The starting design was a 65-residue minibinder that laid two helices against a mostly helical surface of Cmr5, a CRISPR type III-B/RAMP module-associated protein from Halomonas.

Target sequence: MSSSSGRSLRLVEQRRAEFALQRLQEALAESENSQYQHTQLKSYLRRLPAMIQMNGFGQAMAFYFAKRTNYAAYGVIYKLLEDWLCGDGAVYAGQAVTPGLHPAEPVLLQALMSQDQHHYRRATAETQAMLAWAKKFAEALIVKDDVEEAR

Starting binder: MSNSPNGLKRRSRLIVQLVLKTVKEFAKKHGGDEEKMKEFYKELIKKFDEWSEIESDEDLEKLLQ

In silico complex, binder last:
């Protein structure tokens, strides 16, 4: 028989994967939007784990939030993580986030500044776990990626 | 001084604080005007780059006041 711990971990991974896939599919369906392209979304997902390691989760999120005006794909990724981390039962549960693919107020940045380091460590770990799925789905769904210029 | 209760290193905390302060100031001035908010966020990118070039955490902190 499988242990309840092992089953629970598989369910959490399944929920992360489902959320990542849904958000990427919604973002790709929006791709007629002139604010970003599919390759930008894939490129920015590939870069984010390293940026978190080098600059920290909070600074990486601040960068993605700030860049969203010129390159909306940064905002889409920030919002995916904001919704995941601030949702019911999540690390930063109890925050009022807006629906949609694009951030309005920087709720995630506000939450990570106001919570303790235990929450911050959990949010960082949870983000890396989510990004593993988001990167895999971006690789699978966005076939073109041979132009290496970041735009 | 390198750590804060929320777990961010001092420099990262200062950068996030600067972003939040700037967003709040622009929202007070231009809240509800979508086109001005778009222009503001373009300027925020420039400010972020400028903050990233400041080597001294003390100088960076002076921008918060």
């Amino acid at each position: 028989m499988s242990s309840s711990s092992g089953r629970s971990l598989r369910l959490v991974e399944q929920r992360r994967a489902e959320f990542a896939l849904q958000r990427l599919q919604e973002a790709l369906a929006e791709s007629e939007n002139s604010q970003y392209q599919h390759t930008q979304l894939k490129s920015y997902l590939r870069r984010l784990p390293a940026m978190i390691q080098m600059n920290g989760f909070g600074q990486a999120m601040a960068f993605y939030f700030a860049k969203r005006t010129n390159y909306a794909a940064y905002g889409v990724i920030y919002k995916l993580l904001e919704d995941w981390l601030c949702g019911d039962g999540a690390v930063y549960a109890g925050q009022a986030v807006t629906p949609g693919l694009h951030p309005a107020e920087p709720v995630l940045l506000q939450a990570l500044m106001s919570q303790d380091q235990h929450h911050y460590r959990r949010a960082t770990a949870e983000t890396q776990a989510m990004l593993a799925w988001a990167k895999k789905f971006a690789e699978a769904l966005i076939v073109k990626d041979d132009v290496e210029e970041a735009r | 001084m390198s750590n804060s209760p929320n777990g961010l290193k001092r420099r990262s905390r200062l950068i996030v604080q600067l972003v939040l302060k700037t967003v709040k100031e622009f929202a007070k001035k231009h809240g509800g005007d979508e086109e001005k908010m778009k222009e503001f966020y373009k300027e925020l990118i420039k400010k972020f780059d400028e903050w990233s070039e400041i080597e001294s955490d003390e100088d960076l902190e002076k921008l918060l006041q």

The binder's opening loop hydrogen-bonded to the backbone of target Met113 and Gln117. Along its first helix, Ser12 met target Asn55 and Gln59, while Val16, Leu20 and Val23 covered a hydrophobic strip including target Pro106, Leu109 and Met113. Its second helix set Tyr41, Leu44, Ile45 and Phe48 against the target stretch from Ala62 to Asn70. All structures and binding outcomes here were computed predictions, not measurements.

## Step 1: p.Ser12Asp

In silico, p.Ser12Asp lowered predicted affinity relative to the starting design, which remained the baseline. Binder Ser12 had hydrogen-bonded to target Gln59 and the backbone of Asn55. The variant could not be placed reliably, but aspartate's short, charged side chain may have fitted these partners poorly.

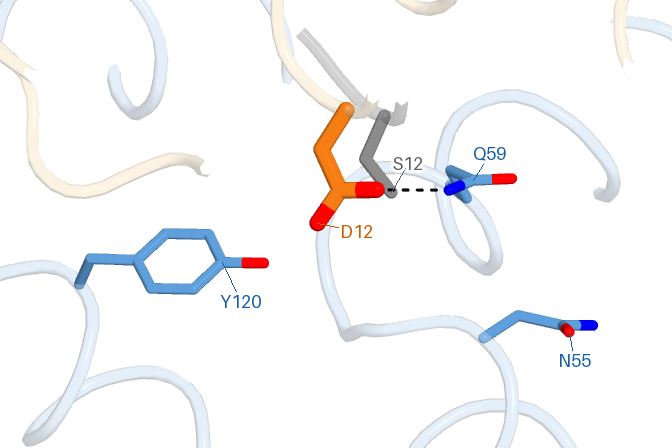
Binder p.Ser12Asp, with the old side chain gray, the new one orange, and target Asn55, Gln59 and Tyr120 blue. Dashes in these pictures mark polar contacts in a single prediction; the text follows the consensus of the predictions, so the two can differ.

## Step 2: p.Asn6Asp and p.Glu25Ile

With p.Asn6Asp and p.Glu25Ile, modelled binding came out far weaker than the baseline's, and both were dropped. Binder Asn6 had touched target Met113 and hydrogen-bonded to its backbone, whereas binder Glu25 had no lasting partner. Aspartate lacks asparagine's hydrogen-bond donor, a possible cause, but the complex was uncertain and neither substitution was tested alone.

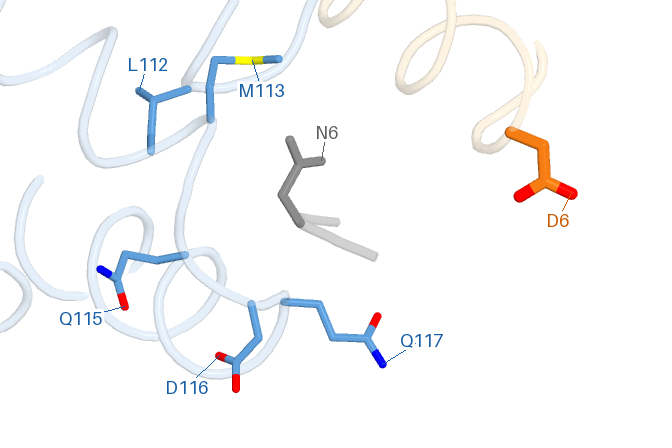
Binder p.Asn6Asp, overlaid on the earlier pose, near target Met113, Asp116 and Gln117.

## Step 3: p.Leu20Ile and p.Tyr41Phe

The predicted outcome for p.Leu20Ile with p.Tyr41Phe was a loss of binding, so the baseline stood. Binder Leu20 had rested on target Pro106, Leu109 and Gln110, and binder Tyr41 on target Phe65, Arg68 and Thr69. No dependable arrangement emerged to show whether the altered branching or the missing hydroxyl mattered.

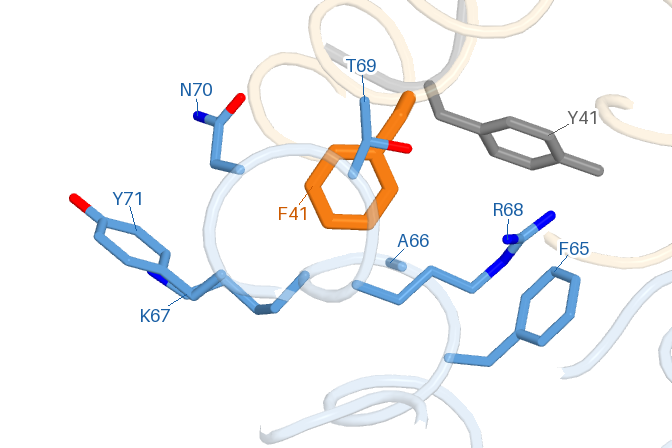
Binder p.Tyr41Phe, overlaid on the earlier pose, near target Phe65, Arg68 and Thr69.

## Step 4: p.Leu20Met and p.Lys38Pro

Once p.Leu20Met and p.Lys38Pro were introduced, binding was expected to fall sharply, and neither was kept. Binder Lys38 had only grazed target Thr69, but proline could have disrupted the second helix. Methionine might also have fitted Leu20's hydrophobic site poorly; the variant's uncertain placement left both explanations open.

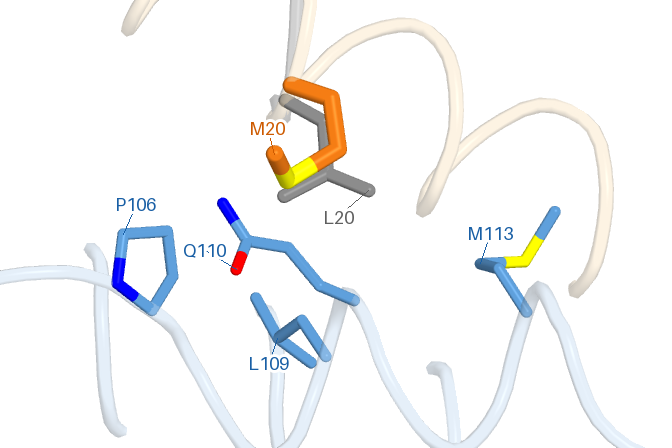
Binder p.Leu20Met, overlaid on the earlier pose, near target Pro106, Leu109 and Gln110.

## Step 5: p.Tyr41Val and p.Leu44Gln

Carrying p.Tyr41Val and p.Leu44Gln, the binder was greatly impaired in predicted binding, and the baseline stayed. Valine removed the ring beside target Phe65, and glutamine put a polar group where leucine had covered target Ala66. Lost hydrophobic contact was a plausible cause, though no trustworthy complex confirmed it.

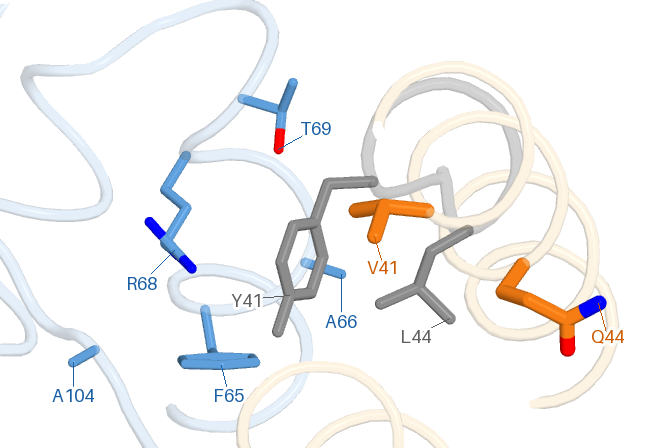
Binder p.Tyr41Val and p.Leu44Gln, overlaid on the earlier pose, near target Phe65, Ala66 and Arg68.

## Step 6: p.Tyr41Asp

In silico, p.Tyr41Asp raised predicted affinity, and it entered the baseline. Where tyrosine had leaned on target Phe65, Arg68 and Thr69, aspartate kept the Thr69 contact and formed a salt bridge with Arg68. Pairing that positive charge, which neither phenylalanine nor valine could do, apparently outweighed losing the ring.

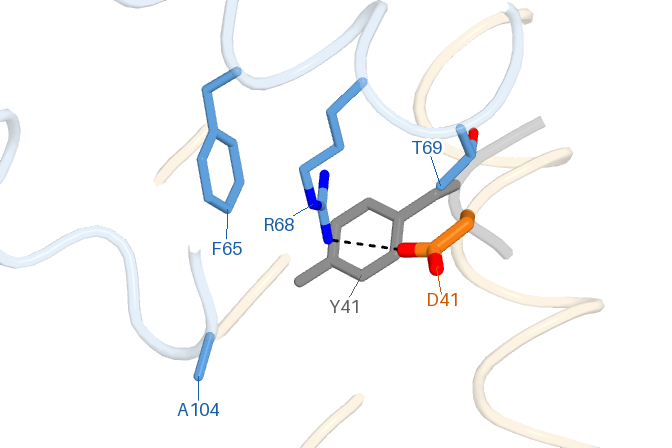
Binder p.Tyr41Asp beside target Phe65, Arg68 and Thr69.

## Step 7: p.Val23Ile

With p.Val23Ile, computed binding came out weaker than for the new baseline, so valine stayed. Binder Val23 had touched target Phe65 and Pro106, while isoleucine retained only Phe65. The extra carbon may have spoiled a close fit between them.

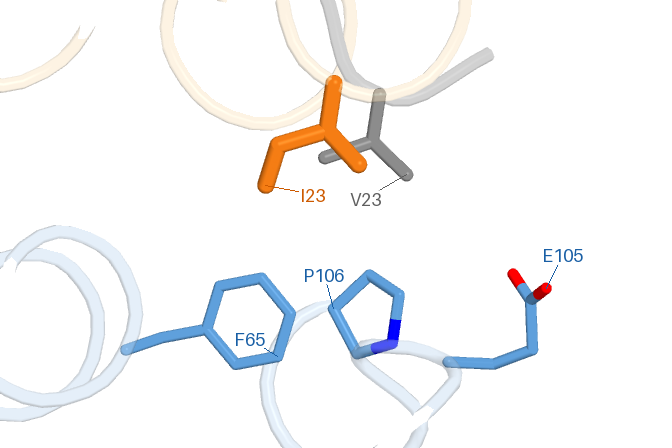
Binder p.Val23Ile beside target Phe65, Glu105 and Pro106.

## Step 8: p.Gly7Leu and p.Ser12Tyr

The predicted outcome for p.Gly7Leu with p.Ser12Tyr was a large loss, and both were discarded. In the binder's loop, Gly7 had brushed target Gln117 and Tyr120, while binder Ser12 had bonded to target Asn55 and Gln59. Added bulk at either position could have crowded the interface, although the variant's position was unresolved.

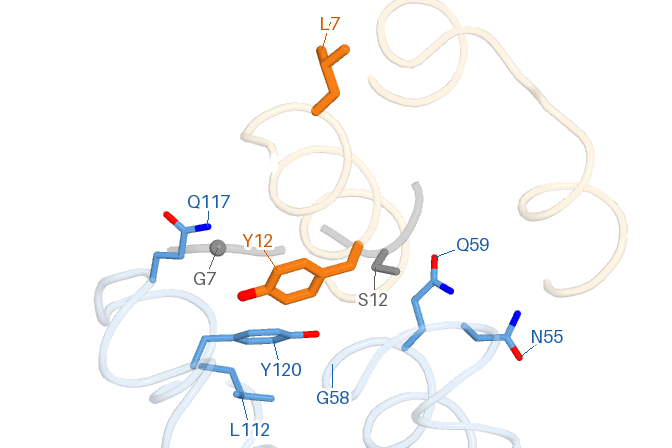
Binder p.Ser12Tyr and p.Gly7Leu near target Asn55, Gln59, Gln117 and Tyr120.

## Step 9: p.Asn6Thr and p.Ser12Glu

Once p.Asn6Thr and p.Ser12Glu were made, binding was expected to increase greatly, and both joined the baseline. Binder Glu12 lay against target Asn55, Gly56 and Gln59, replacing serine's hydrogen bonds with ones to target Tyr120 and the backbone of Phe57 and Gly58. Being longer than aspartate, glutamate plausibly reached backbone NH groups suited to its carboxylate. Binder Thr6 still touched target Met113 but lost the hydrogen bond, and binder Leu8 left target Leu112. These contacts pointed toward Glu12, though no variant isolated its effect.

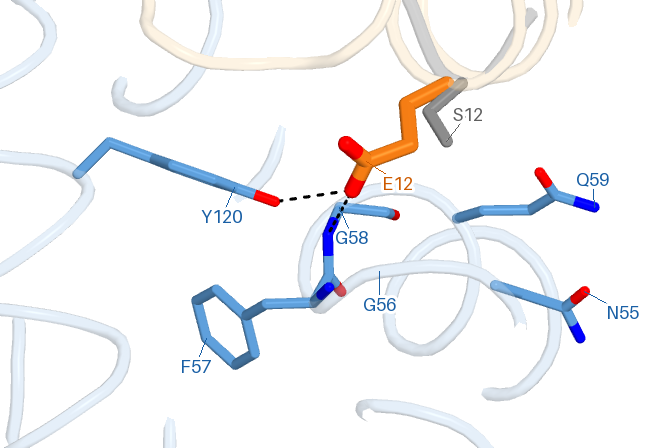
Binder p.Ser12Glu beside target Asn55 through Gln59 and Tyr120.

## Step 10: p.Val16Phe and p.Leu20Met

Carrying p.Val16Phe and p.Leu20Met, the binder was predicted to bind far more weakly, leaving the baseline unchanged. Binder Val16 had nestled against target Gly58, Leu109 and Met113, a helical turn from binder Leu20. A ring may have been too large there, but the complex was unreliable, and methionine had also appeared in the weakened variant of step 4.

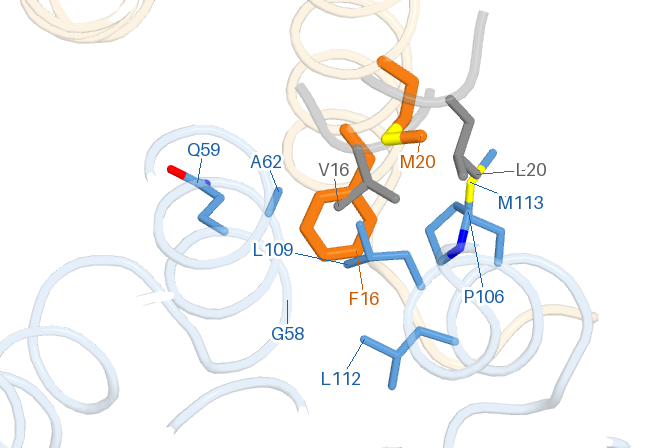
Binder p.Val16Phe and p.Leu20Met near target Gly58, Pro106, Leu109 and Met113.

## Step 11: p.Val16Ile and p.Ile45Ala

In silico, p.Val16Ile with p.Ile45Ala raised predicted affinity, and both were carried forward. Binder Ile16 kept valine's partners and added target Leu112, suggesting that it filled spare hydrophobic space. Binder Ala45 only skimmed the surface around target Lys67 and Asn70, where isoleucine had rested. Elsewhere, binder Glu12 gained a hydrogen bond to the backbone of target Gln59, and binder Thr6 left target Met113. The two substitutions' contributions could not be separated.

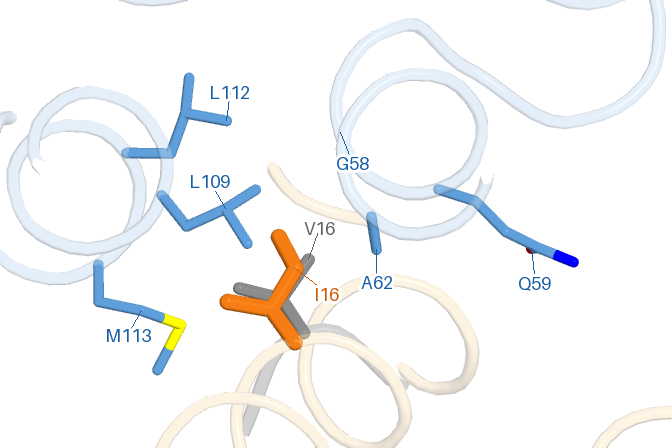
Binder p.Val16Ile beside target Gly58, Leu109, Leu112 and Met113.

## Step 12: p.Arg11Ser and p.Ile16Ser

With p.Arg11Ser and p.Ile16Ser, modelled binding came out far weaker, and the baseline held. Binder position 11 only grazed target Gln59 before and after. Binder Ser16, however, lost target Gly58 and Leu112, and binder Glu12 lost its bond to target Gln59. A small polar residue probably underfilled the hydrophobic site, despite new contacts from binder Leu8 and Leu20, though its effect was not isolated.

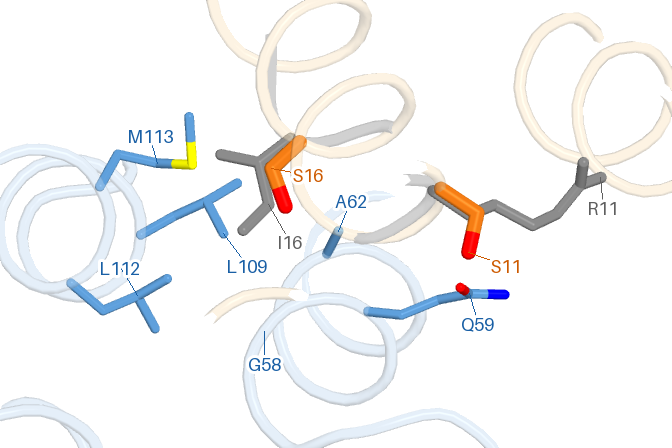
Binder p.Ile16Ser and p.Arg11Ser near target Gly58, Gln59, Leu109 and Leu112.

## Step 13: p.Ser52Val

The predicted outcome for p.Ser52Val was a wash, and it was not kept. Binder Ser52 had no consistent partner, and valine scarcely reached target Gln59. Contacts shifted elsewhere, but this position seemed peripheral.

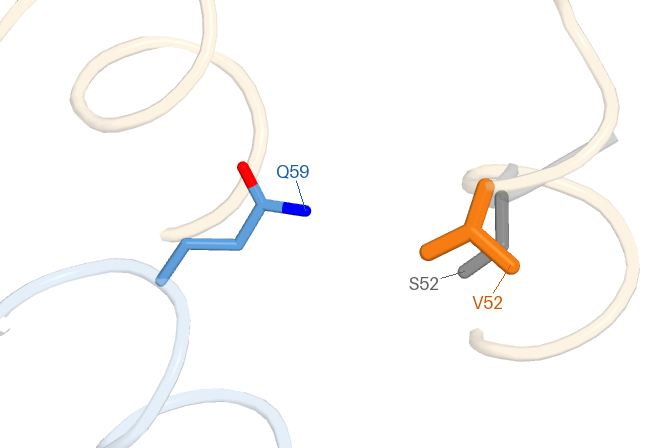
Binder p.Ser52Val near target Gln59.

## Step 14: p.Ala27Lys and p.His30Gln

Once p.Ala27Lys and p.His30Gln were introduced, binding was expected to stay about level with the baseline, which was retained. Neither position had steadily engaged the target. Binder Lys27 now formed a salt bridge with target Glu105, while binder Gln30 stayed free. Water may have competed with this ion pair, leaving little net benefit.

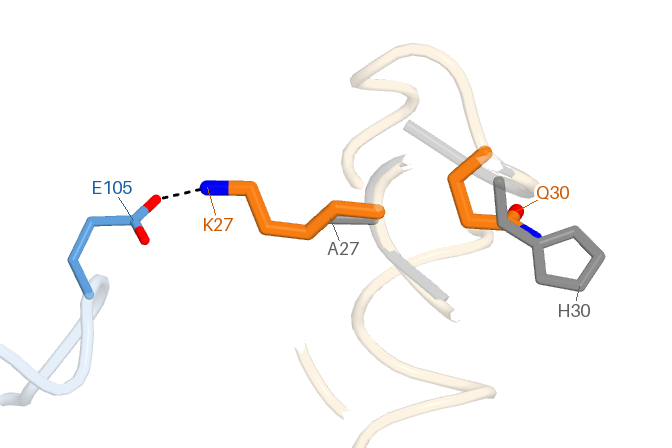
Binder p.Ala27Lys and p.His30Gln with target Glu105.

## Step 15: p.Phe48Met

Carrying p.Phe48Met, the binder was essentially unchanged in predicted binding, so phenylalanine stayed. Both side chains covered target Ala62, Phe63 and Ala66, suggesting that hydrophobic bulk mattered more than aromaticity. Added contacts from binder Arg11, Ile15 and Val19 brought no evident advantage.

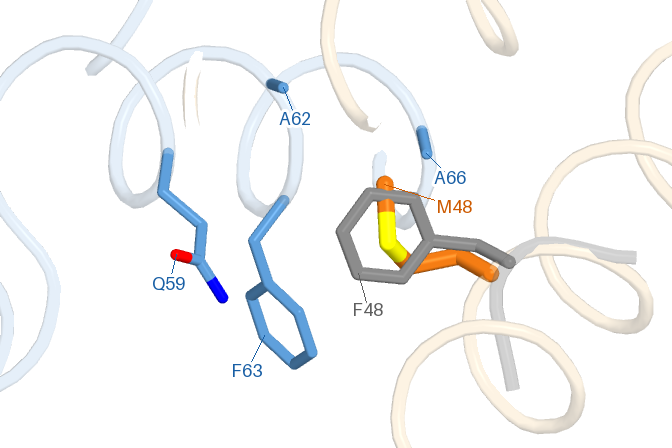
Binder p.Phe48Met beside target Ala62, Phe63 and Ala66.

## Step 16: p.Gln17Glu and p.Phe48Met

In silico, p.Gln17Glu with p.Phe48Met left predicted affinity about the same, and neither was adopted. Binder Glu17 touched target Met113 as glutamine had, and binder Met48 again kept phenylalanine's partners. Given step 15, the added charge appeared to make little difference.

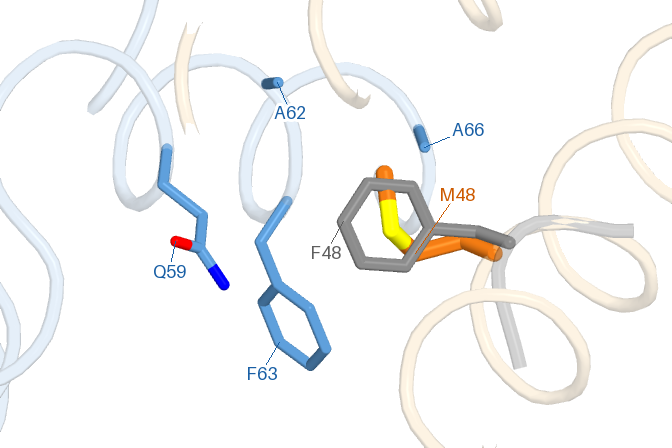
Binder p.Phe48Met in the paired variant, beside target Gln59, Ala62, Phe63 and Ala66.

## The resulting design

The best design, from step 11, combined p.Asn6Thr, p.Ser12Glu, p.Val16Ile, p.Tyr41Asp and p.Ile45Ala. It was predicted to bind far better than the start, with a confidently modelled interface.

Final binder: MSNSPTGLKRRERLIIQLVLKTVKEFAKKHGGDEEKMKEFDKELAKKFDEWSEIESDEDLEKLLQ

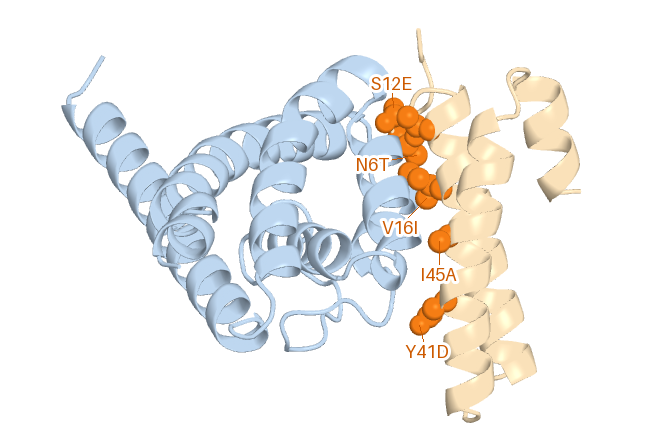
The final complex, with the target pale blue, the binder pale orange and the substituted side chains as orange spheres.

The predictions favored a hydrophobic core flanked by acidic anchors. At binder position 12, they preferred glutamate, long enough to reach target Tyr120 and the backbone from Phe57 to Gln59; at position 41, aspartate facing target Arg68. Medium aliphatic side chains, binder Ile16, Leu20 and Val23, suited the target strip from Pro106 to Met113. Binder Leu44 and either phenylalanine or methionine at 48 covered the patch around target Ala66, with binder Asp49 pairing with target Lys67 nearby.

The predictions disfavored aspartate at binder position 12 and isoleucine at 23. Less certainly, because the substitutions came in pairs, they argued against tyrosine at 12, aromatic or small polar residues at 16, replacing Leu20, a polar residue at 44 and proline within the second helix. Extra contacts at peripheral positions 27 and 52 offered no predicted gain.